# Antibody Fv mutants against a YhbY family protein

The target was a YhbY family putative RNA-binding protein from Bombilactobacillus.

Target sequence: MLNKQQQRFLKKRAQKLPASLQIGKNGLAVTNLEQLQQQLNNQELVKVSVLQNAIVSPIDVITAVQNFDRRILKIQAIGRVIVFYKRAPQKAKRNLSLEVDQIR

Starting Fv, with VH and VL each numbered sequentially: VH: EVKLVESGGGLGQPGGSLRLSCATSGFTFAMSQMNWARQPPGKALEWLGFIVGSSPGRTTEYSASVKGRFTISRDNSQGILYLQMNTLRAEDSATYYCARFYNGAMAYWGQGTSVTVSS VL: DVLMTQTPLSLPVSLGDQASISCRFSQSEAPNLISSFIEWYLQKSGQSPKLLIYKLSNRASGVPDRFSGSGSGTDFTLKISRVEAEDLGVYYCFQGYEVPWTFGGGTKLEIK

Predicted structure:
């Protein structure tokens, strides 16, 4: 679990992120989860939009994501927009997570 | 009902290979992170590795004791998890379990399959 | 690698006693993150492990409220308020925070 300062830092960083993954009327597919994982492995912070025509709820998406890879943390869920965080498994890809780890 | 059933255990030779299977049913296997663990006779549980939900690329992690020797893979169409065990050692003798990560933990475990590596 | 040091190795009790099992995480640069990845498992003789506690203090489905998990920093505790016969077996703590993930060495809860 991230502390309150770490969460605030990540929420602030997420304000300027565009949603880079969208979940639509076809529901949540394995390919959506794979795309999210790839983006998180490279960027460590990803914004997901659950479109209004989606047959799954934001809560359903959060649950499926965490069951897919337990290292993925939910940072924020406001309406139909979800922000996920993951420390990159490759050290060379760890930029944001190095900043987060220094926050006390 | 979630079911996990390991198979493929038995006798192995040092330096040899074995492949374990974990047959699954009752959940969306392809969307689930899966784990292998083992327990030598009379000893503690040891986590061996995981594979995230179906994905190419960097999808597995391993314990130091098996990294480079064991490979976790999955067949999402059949719902089967695999453990390929190469370069077997006597210390690999154990009961091997598969486990499904669900809602924050390894909530579902198989019954286990026994591996004995002769010295 | 992270080491989970579990104590005691053996815990003899009488039925109805309170039992307390400790687990310590060997290293922490981010102790607030560790607690979200602490789990407890019970393995009864001849059986597979069964989840008791996840995310430090949450009881798994069907686990009685006499089981409680707690801790902070690098120190974690499982308590059983009134031990019953079905509680006997080996208890394992587990950390899913730092790869490689690790179990503690186990605590055998047994009758005096």
């Amino acid at each position: 679990m991230l502390n309150k300062q770490q969460q605030r830092f990540l929420k602030k960083r997420a304000q300027k992120l565009p949603a880079s993954l969208q979940i639509g009327k076809n529901g949540l597919a394995v390919t959506n989860l794979e795309q999210l994982q790839q983006q998180l492995n490279n960027q460590e912070l990803v914004k997901v939009s659950v479109l209004q025509n989606a047959i799954v709820s934001p809560i359903d998406v959060i649950t499926a994501v965490q069951n897919f890879d337990r290292r993925i943390l939910k940072i924020q869920a406001i309406g139909r927009v979800i922000v996920f965080y993951k420390r990159a498994p490759q050290k060379a890809k760890r930029n944001l997570s190095l900043e987060v780890d220094q926050i006390r | 009902e979630v079911k996990l059933v390991e198979s493929g255990g038995g006798l192995g030779q040092p330096g040899g290979s074995l492949r374990l299977s974990c047959a699954t049913s009752g959940f969306t296997f392809a969307m689930s992170q899966m784990n292998w663990a083992r327990q030598p006779p009379g000893k503690a549980l040891e986590w061996l590795g995981f594979i995230v939900g179906s994905s190419p690329g960097r999808t597995t992690e391993y314990s130091a004791s098996v990294k480079g020797r064991f490979t976790i893979s999955r067949d999402n169409s059949q719902g089967i998890l695999y453990l390929q065990m190469n370069t077997l050692r006597a210390e690999d003798s154990a009961t091997y379990y598969c486990a499904r990560f669900y809602n924050g933990a390894m909530a579902y475990w198989g019954q286990g399959t026994s591996v004995t590596v002769s010295s | 690698d992270v080491l989970m040091t579990q104590t005691p190795l053996s815990l003899p009790v009488s039925l109805g006693d309170q039992a307390s099992i400790s687990c310590r995480f060997s290293q922490s640069e981010a102790p607030n993150l560790i607690s979200s990845f602490i789990e407890w498992y019970l393995q009864k003789s001849g059986q597979s492990p069964k989840l008791l506690i996840y995310k430090l203090s949450n009881r798994a489905s069907g686990v009685p409220d006499r089981f409680s998990g707690s801790g902070s920093g690098t120190d974690f505790t499982l308590k059983i308020s009134r031990v019953e016969a079905e509680d006997l077996g080996v208890y394992y703590c587990f950390q899913g925070y730092e790869v490689p993930w690790t179990f503690g060495g186990g605590t055998k809860l047994e009758i005096k």

All structures and binding effects described here were predicted by computation, and none was measured.

Mutant 1. VH p.Ser54Pro + VL p.Asn32Gln + VL p.Glu39Asp ranked worse than the starting design, which remained the template (the best design so far). VH Ser54 had grazed target Val30, Glu34 and Phe68, VL Asn32 had rested against target Asn3, and VL Glu39 had formed a salt bridge with target Arg70. The mutant could not be placed reliably. Proline may have strained CDR-H2, or the shorter aspartate may have fallen short of the arginine, but the effects could not be separated.

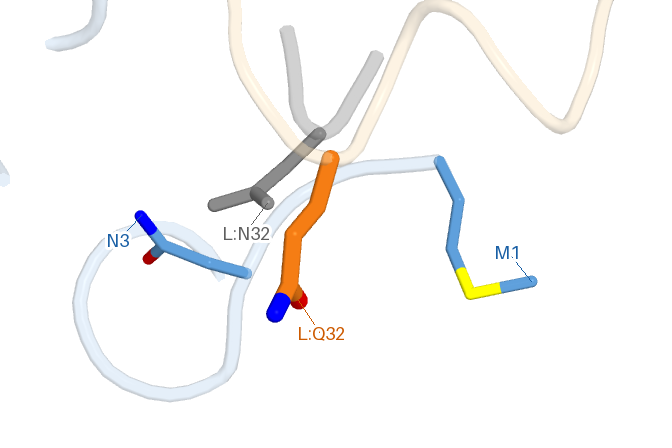
VL p.Asn32Gln overlaid on the template's pose near target Met1 and Asn3, with the old side chain gray, the new one orange and target residues blue. In every panel, a dashed line is a polar contact in that particular model; only those that persist from model to model count as bonds in the text.

Mutant 2. With VH p.Val52Trp, predicted affinity was lower, and the template was kept. The CDR-H2 valine had lain against Asp69 in a target loop, whereas the tryptophan mutant had no dependable binding position. The indole ring was probably too large for a site that suited a compact side chain.

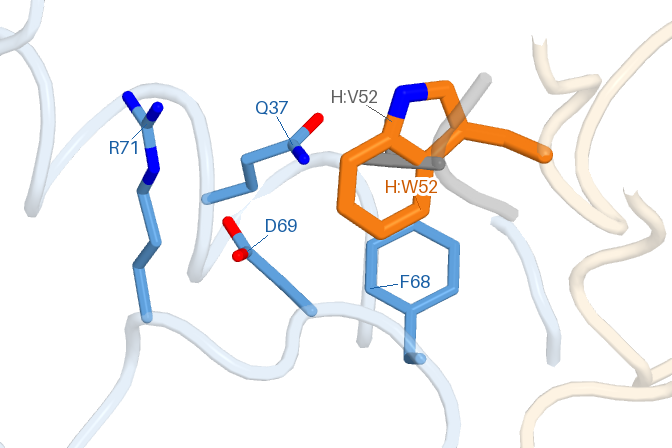
VH p.Val52Trp with target Gln37, Phe68, Asp69 and Arg71.

Mutant 3. VH p.Gly104Ala was predicted to be deleterious and was not retained. The backbone of this CDR-H3 glycine had hydrogen-bonded to target Arg70. With alanine, the placement of the Fv became uncertain, leaving no contacts to show why one added methyl group was costly in this template.

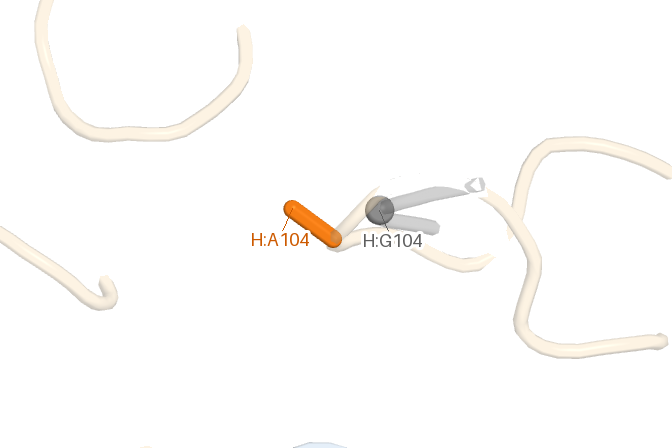
VH p.Gly104Ala, with no target residue near enough to be drawn.

Mutant 4. VL p.Asn32Gly increased predicted affinity, and this mutant became the template. The asparagine in CDR-L1 had leaned on target Asn3, while the glycine only brushed target Leu2 and Asn3. Less contact at this position did not itself explain the gain. Removing the side chain may have let the loop settle more comfortably around the target's N-terminus.

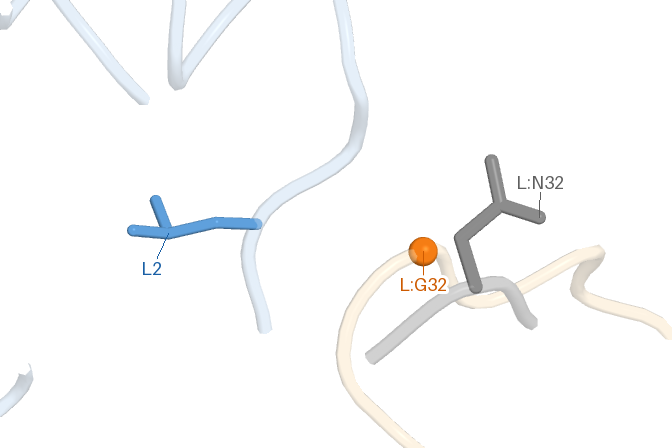
VL p.Asn32Gly beside target Leu2, with the old binder overlaid on the new pose.

Mutant 5. VH p.Gly53Glu + VL p.Glu29Asp + VL p.Gly96Gln ranked far worse, and all were dropped. VH Gly53 had shared a backbone hydrogen bond with target Phe68, VL Gly96 had lightly touched target Arg70, and VL Glu29 had lacked a consistent partner. No trustworthy complex emerged. Side chains in place of the glycines could have crowded the interface, and the new VH glutamate could have repelled target Glu34, though neither effect was isolated.

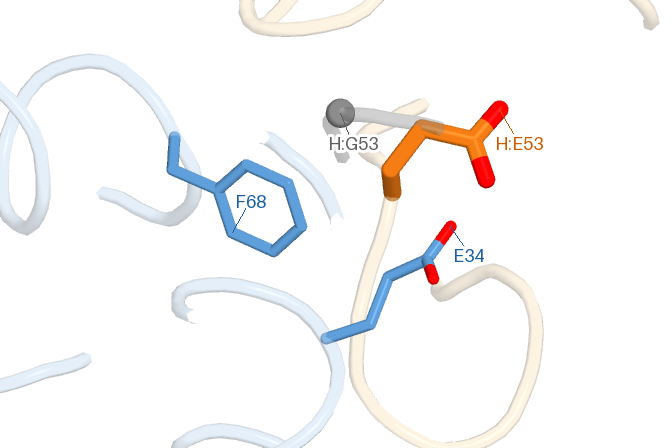
VH p.Gly53Glu overlaid on the template's pose near target Glu34 and Phe68.

Mutant 6. Predicted affinity fell sharply with VL p.Gly96Phe, so the template stood. The glycine sat in CDR-L3 at the edge of target Arg70, and its replacement left the binding mode unresolved. Aromatic rings can stack on arginine, but this result and the glutamine in mutant 5 suggested little room for a large side chain here.

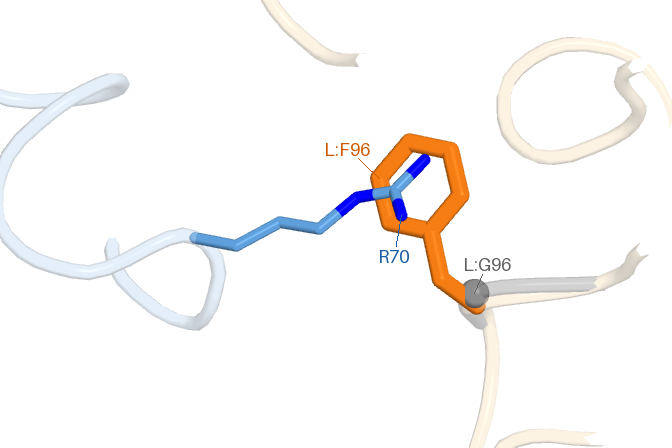
VL p.Gly96Phe overlaid on the template's pose beside target Arg70.

Mutant 7. VH p.Ala30Leu was predicted to be strongly deleterious and was discarded. The CDR-H1 alanine had made only glancing contact with the helical target residues Val30 and Phe68. Leucine matched their hydrophobic character, yet the mutant had no credible pose. The light contact may have marked a tight spot, with no cavity to fill.

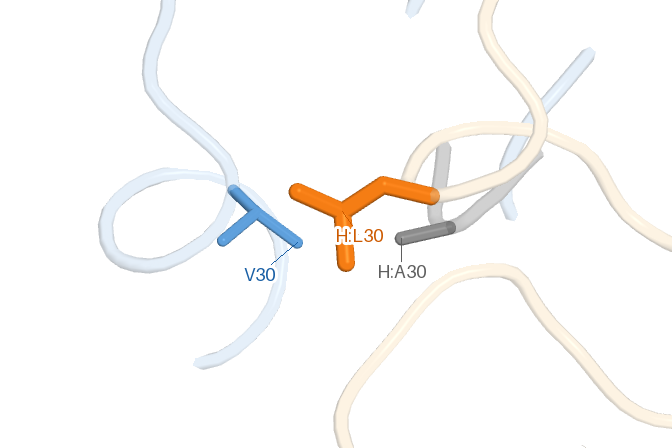
VH p.Ala30Leu beside target Val30.

Mutant 8. VL p.Leu33Ile was predicted to be neutral, leaving the template unchanged. In the template this CDR-L1 leucine lay against target Gln7, while the isoleucine lay against target Leu2. The two side chains are equally large and similarly hydrophobic, and one contact near the target's N-terminus apparently made up for the other.

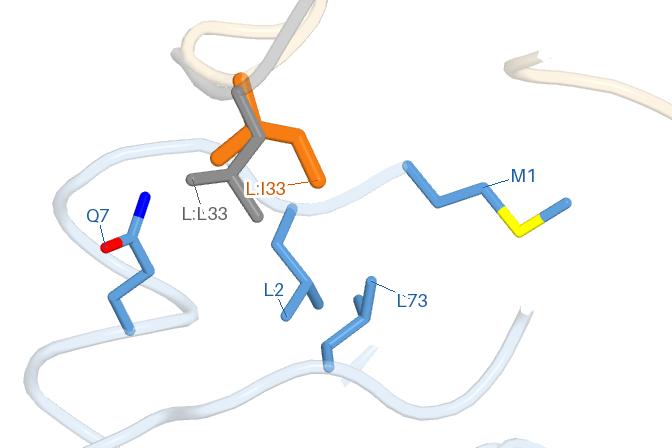
VL p.Leu33Ile among target Met1, Leu2, Gln7 and Leu73.

Mutant 9. VL p.Tyr97Phe ranked about level with the template and was not adopted. The CDR-L3 tyrosine had packed against target Met1 and hydrogen-bonded to its backbone. Phenylalanine, which lacks the hydroxyl, kept no lasting contact. Meanwhile VL Leu33 moved from target Gln7 to Met1, and VH Tyr102 came against target Asn67. These adjustments may have offset the loss.

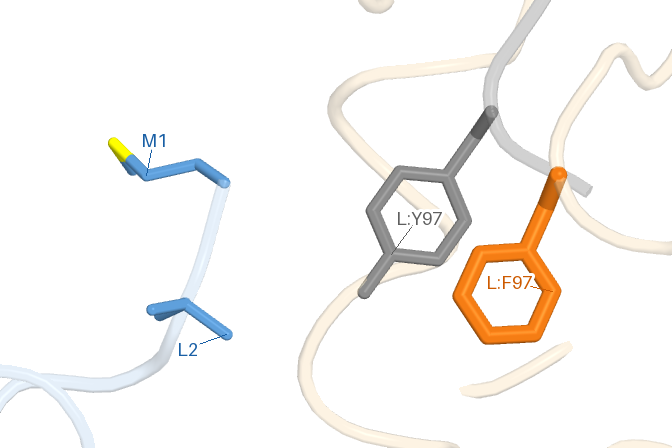
VL p.Tyr97Phe near target Met1 and Leu2.

Mutant 10. For VH p.Ser54Lys, predicted affinity was much lower, and the serine stayed. In the template it hydrogen-bonded to Glu34 on a target helix. Lysine offered a complementary charge, but the mutant could not be positioned with confidence. Taken with the proline in mutant 1, this suggested that a small hydrogen-bond donor suited this part of CDR-H2.

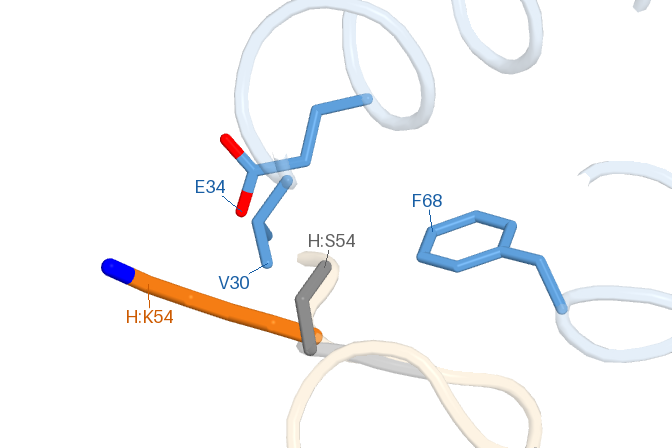
VH p.Ser54Lys with target Val30, Glu34 and Phe68.

Mutant 11. The modelled interface improved with VH p.Phe101Asp, which was carried into the template. The CDR-H3 phenylalanine had rested on target Asn67 and Arg70, and the aspartate instead formed a salt bridge with Arg70. Elsewhere, the backbone of VH Ser55 bonded to target Glu34, VL Lys55 hydrogen-bonded to target Gln66, and VL Phe37 reached Leu73 on a target strand, while VL Leu33 left target Gln7. Pairing the arginine's positive charge was probably worth more than covering it with a ring.

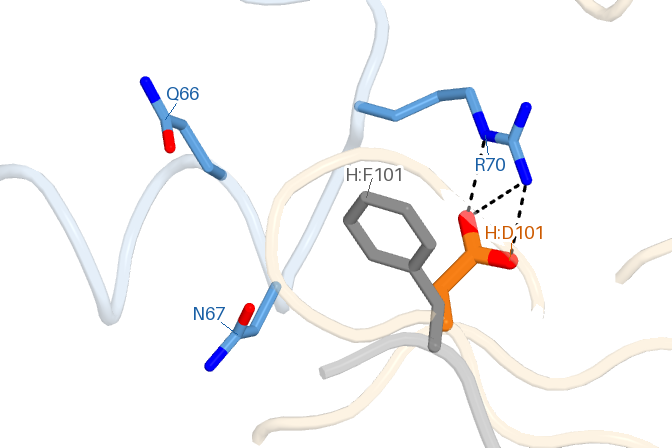
VH p.Phe101Asp with target Gln66, Asn67 and Arg70.

Mutant 12. VH p.Val52Arg + VH p.Tyr102Phe + VL p.Ser36Lys greatly decreased predicted affinity, and none was kept. VH Val52 and Tyr102 had packed against target Asp69 and Asn67 respectively, and VL Ser36 had hydrogen-bonded to the backbone of target Met1. The mutant's pose was unreliable. Like the earlier tryptophan, arginine may have been too bulky at VH position 52, and it brought positive charge near target Arg71. The other swaps could also have contributed.

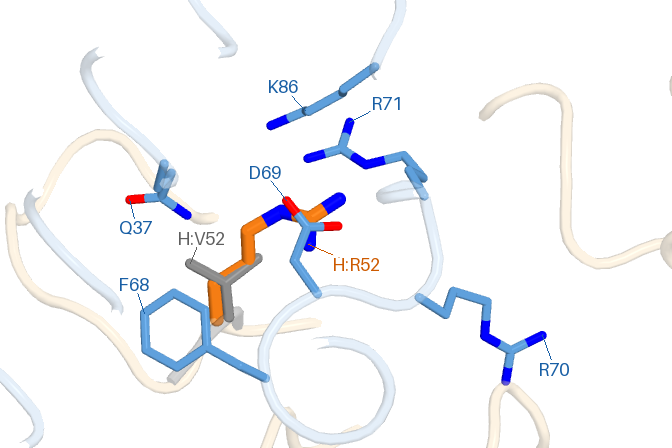
VH p.Val52Arg overlaid on the template's pose among target Gln37, Phe68, Asp69, Arg70, Arg71 and Lys86.

Mutant 13. VH p.Ser32Arg + VL p.Ser35Ile + VL p.Glu39His ranked far below the template, which was retained. VH Ser32 had skimmed target Asn67, VL Ser35 had hydrogen-bonded to the backbone of target Met1, and VL Glu39 had paired with target Arg70. No convincing complex was obtained. The swaps added bulk in CDR-H1 and removed a hydroxyl and a negative charge from CDR-L1, and any of these could have been responsible.

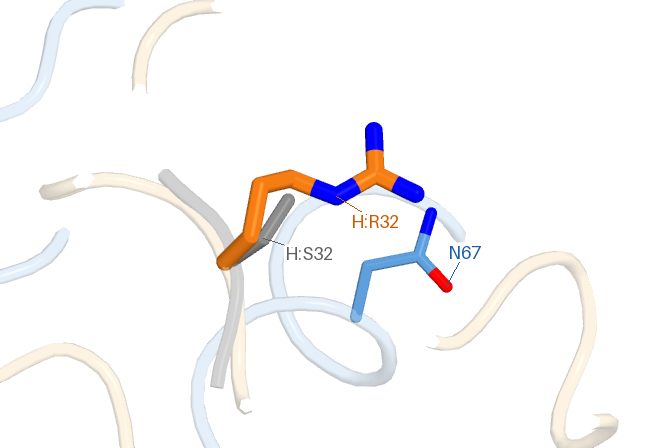
VH p.Ser32Arg beside target Asn67.

Mutant 14. The modelled interface deteriorated with VH p.Ala30Ile + VL p.Ser36Leu + VL p.Lys55Ile, so the template held. VH Ile30 packed against target Val30, which the alanine had only grazed. However, VL Leu36 merely brushed target Met1, losing the serine's bond to its backbone, and VL Ile55 in CDR-L2 lost the lysine's bond to target Gln66. The added hydrophobic contact apparently did not repay the polar losses, although the isoleucine in CDR-H1 may have carried a cost of its own.

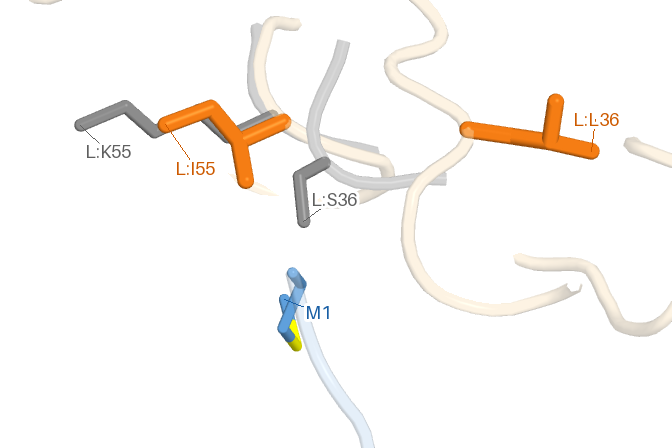
VL p.Ser36Leu + VL p.Lys55Ile with target Met1, the old binder overlaid on the new pose.

Mutant 15. VH p.Met31Ile + VH p.Gln33Leu + VH p.Gly104Ala gave much higher predicted affinity, and all entered the template. VH Ile31 kept the methionine's packing on target Val30 and Leu33 but not on Ala29. VH Leu33 preserved the backbone-to-backbone bond with target Asn67, and traded the glutamine's bond to the target Arg70 backbone for packing on target Phe68. VH Ala104 retained its backbone bond to target Arg70 and added packing against that residue and Gln66. VH Val52 also met target Phe68, the VH Ser54 backbone bonded to target Glu34, and VH Asn103 bonded to target Gln66, while VH Gly53 lost its backbone bond to Phe68. A closer hydrophobic fit against the target's helices was a plausible cause, but no single swap could be credited. The alanine had ranked worse alone in mutant 3, so its effect probably depended on the surrounding sequence.

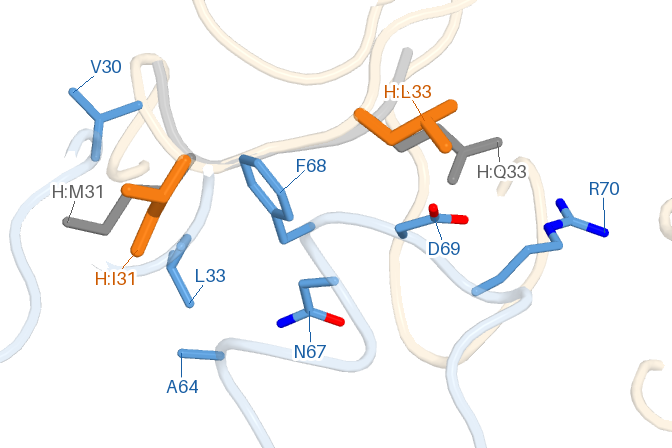
VH p.Met31Ile + VH p.Gln33Leu with target Val30, Leu33, Ala64, Asn67, Phe68, Asp69 and Arg70.

Mutant 16. VH p.Tyr102Trp + VH p.Asn103Phe + VL p.Gly32Arg was predicted to be highly deleterious and was set aside. VH Trp102 extended the tyrosine's packing from target Asn67 to Thr63. VH Phe103 kept the backbone bond to target Asn67 but lost the asparagine's bond to Gln66. VL Arg32 kept the glycine's backbone bond with target Met1 and also reached the backbone of target Asp101. VL Leu33 and Ser35 gained contact with target Met1, and VL Phe37 with target Arg71, but VL Lys55 released target Gln66 and VL Gly96 released target Arg70. The larger side chains seemed to add peripheral contacts at the expense of central hydrogen bonds.

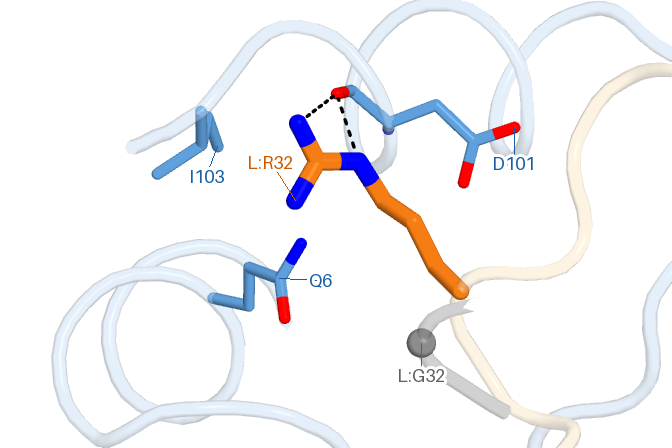
VL p.Gly32Arg with target Gln6, Asp101 and Ile103.

Mutant 17. Predicted affinity decreased steeply with VH p.Thr28Asn + VH p.Leu33Glu + VL p.Gly32Asn, and the template was unchanged. Neither residue at VH position 28 engaged the target consistently. VH Glu33 kept the backbone bond with target Asn67, bonded to the target Arg70 backbone and formed a salt bridge with target Arg71, but it gave up packing on target Phe68 and sat close to the like-charged Asp69. VL Asn32 kept the backbone bond with target Met1 and added a bond to Gln6. VH Val52 left target Phe68, VH Asn103 lost target Gln66, and VH Ser54 exchanged its backbone bond to target Glu34 for packing on Glu34 and Phe68. VL Pro31 met target Asp101. Charge repulsion and lost hydrophobic cover may have outweighed the new bonds, and reversing the swap from mutant 4 may have added to the cost.

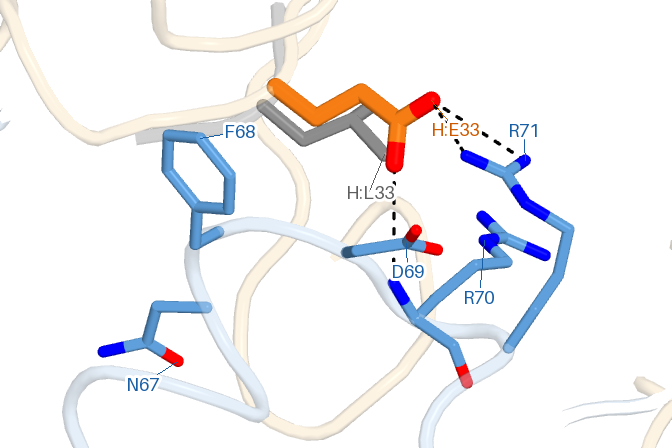
VH p.Leu33Glu with target Asn67, Phe68, Asp69, Arg70 and Arg71.

The best design overall was mutant 15, which ranked far better than the start and had a confidently predicted interface. It carried VH p.Met31Ile + VH p.Gln33Leu + VH p.Phe101Asp + VH p.Gly104Ala + VL p.Asn32Gly.

Final Fv: VH: EVKLVESGGGLGQPGGSLRLSCATSGFTFAISLMNWARQPPGKALEWLGFIVGSSPGRTTEYSASVKGRFTISRDNSQGILYLQMNTLRAEDSATYYCARDYNAAMAYWGQGTSVTVSS VL: DVLMTQTPLSLPVSLGDQASISCRFSQSEAPGLISSFIEWYLQKSGQSPKLLIYKLSNRASGVPDRFSGSGSGTDFTLKISRVEAEDLGVYYCFQGYEVPWTFGGGTKLEIK

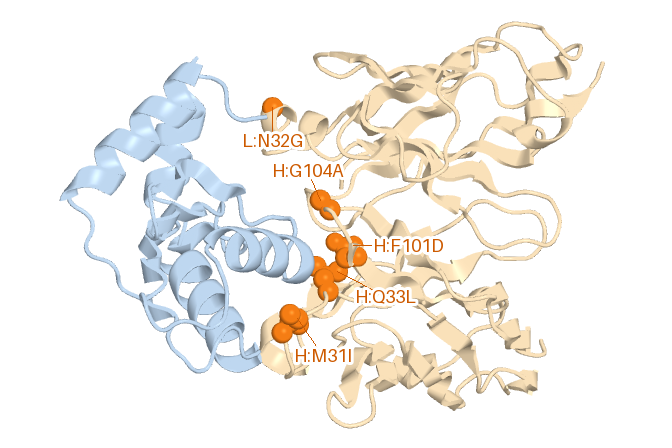
The final complex, with the target pale blue, the binder pale orange and side chains that differ from the start as orange spheres.

The predictions favored an interface centered on target Gln66 to Arg71, where a helix runs into a loop. Target Arg70 was best served by acidic partners at VH Asp101 and VL Glu39, packing from VL Phe37 and Trp101, and backbone hydrogen bonds from the small VH Ala104 and VL Gly96. Target Arg71 took aromatic partners in VH Phe50 and VL Tyr97, and target Asn67 took VH Tyr102 and backbone bonds from VH Leu33 and Asn103. The hydrophobic patch of target Val30, Leu33 and Phe68 suited the moderately sized aliphatic VH Ile31, Leu33 and Val52. Hydrogen-bond donors were favored at VH Ser54, facing target Glu34, and at VH Asn103 and VL Lys55, facing target Gln66. At the target's N-terminus, the preferred CDR-L1 had glycine at VL 32, leucine or isoleucine at VL 33 and serine at VL 36, with VL Glu29 pairing with target Lys91 and Arg94 further out.

The predictions argued against bulky side chains at VH 30, 52 and 54 and at VL 96. On the weaker evidence of combined swaps, they also disfavored an acid at VH 33 beside target Asp69, any change to VL Glu39 or Gly32, and hydrophobic replacements for the residues that bonded to target Gln66.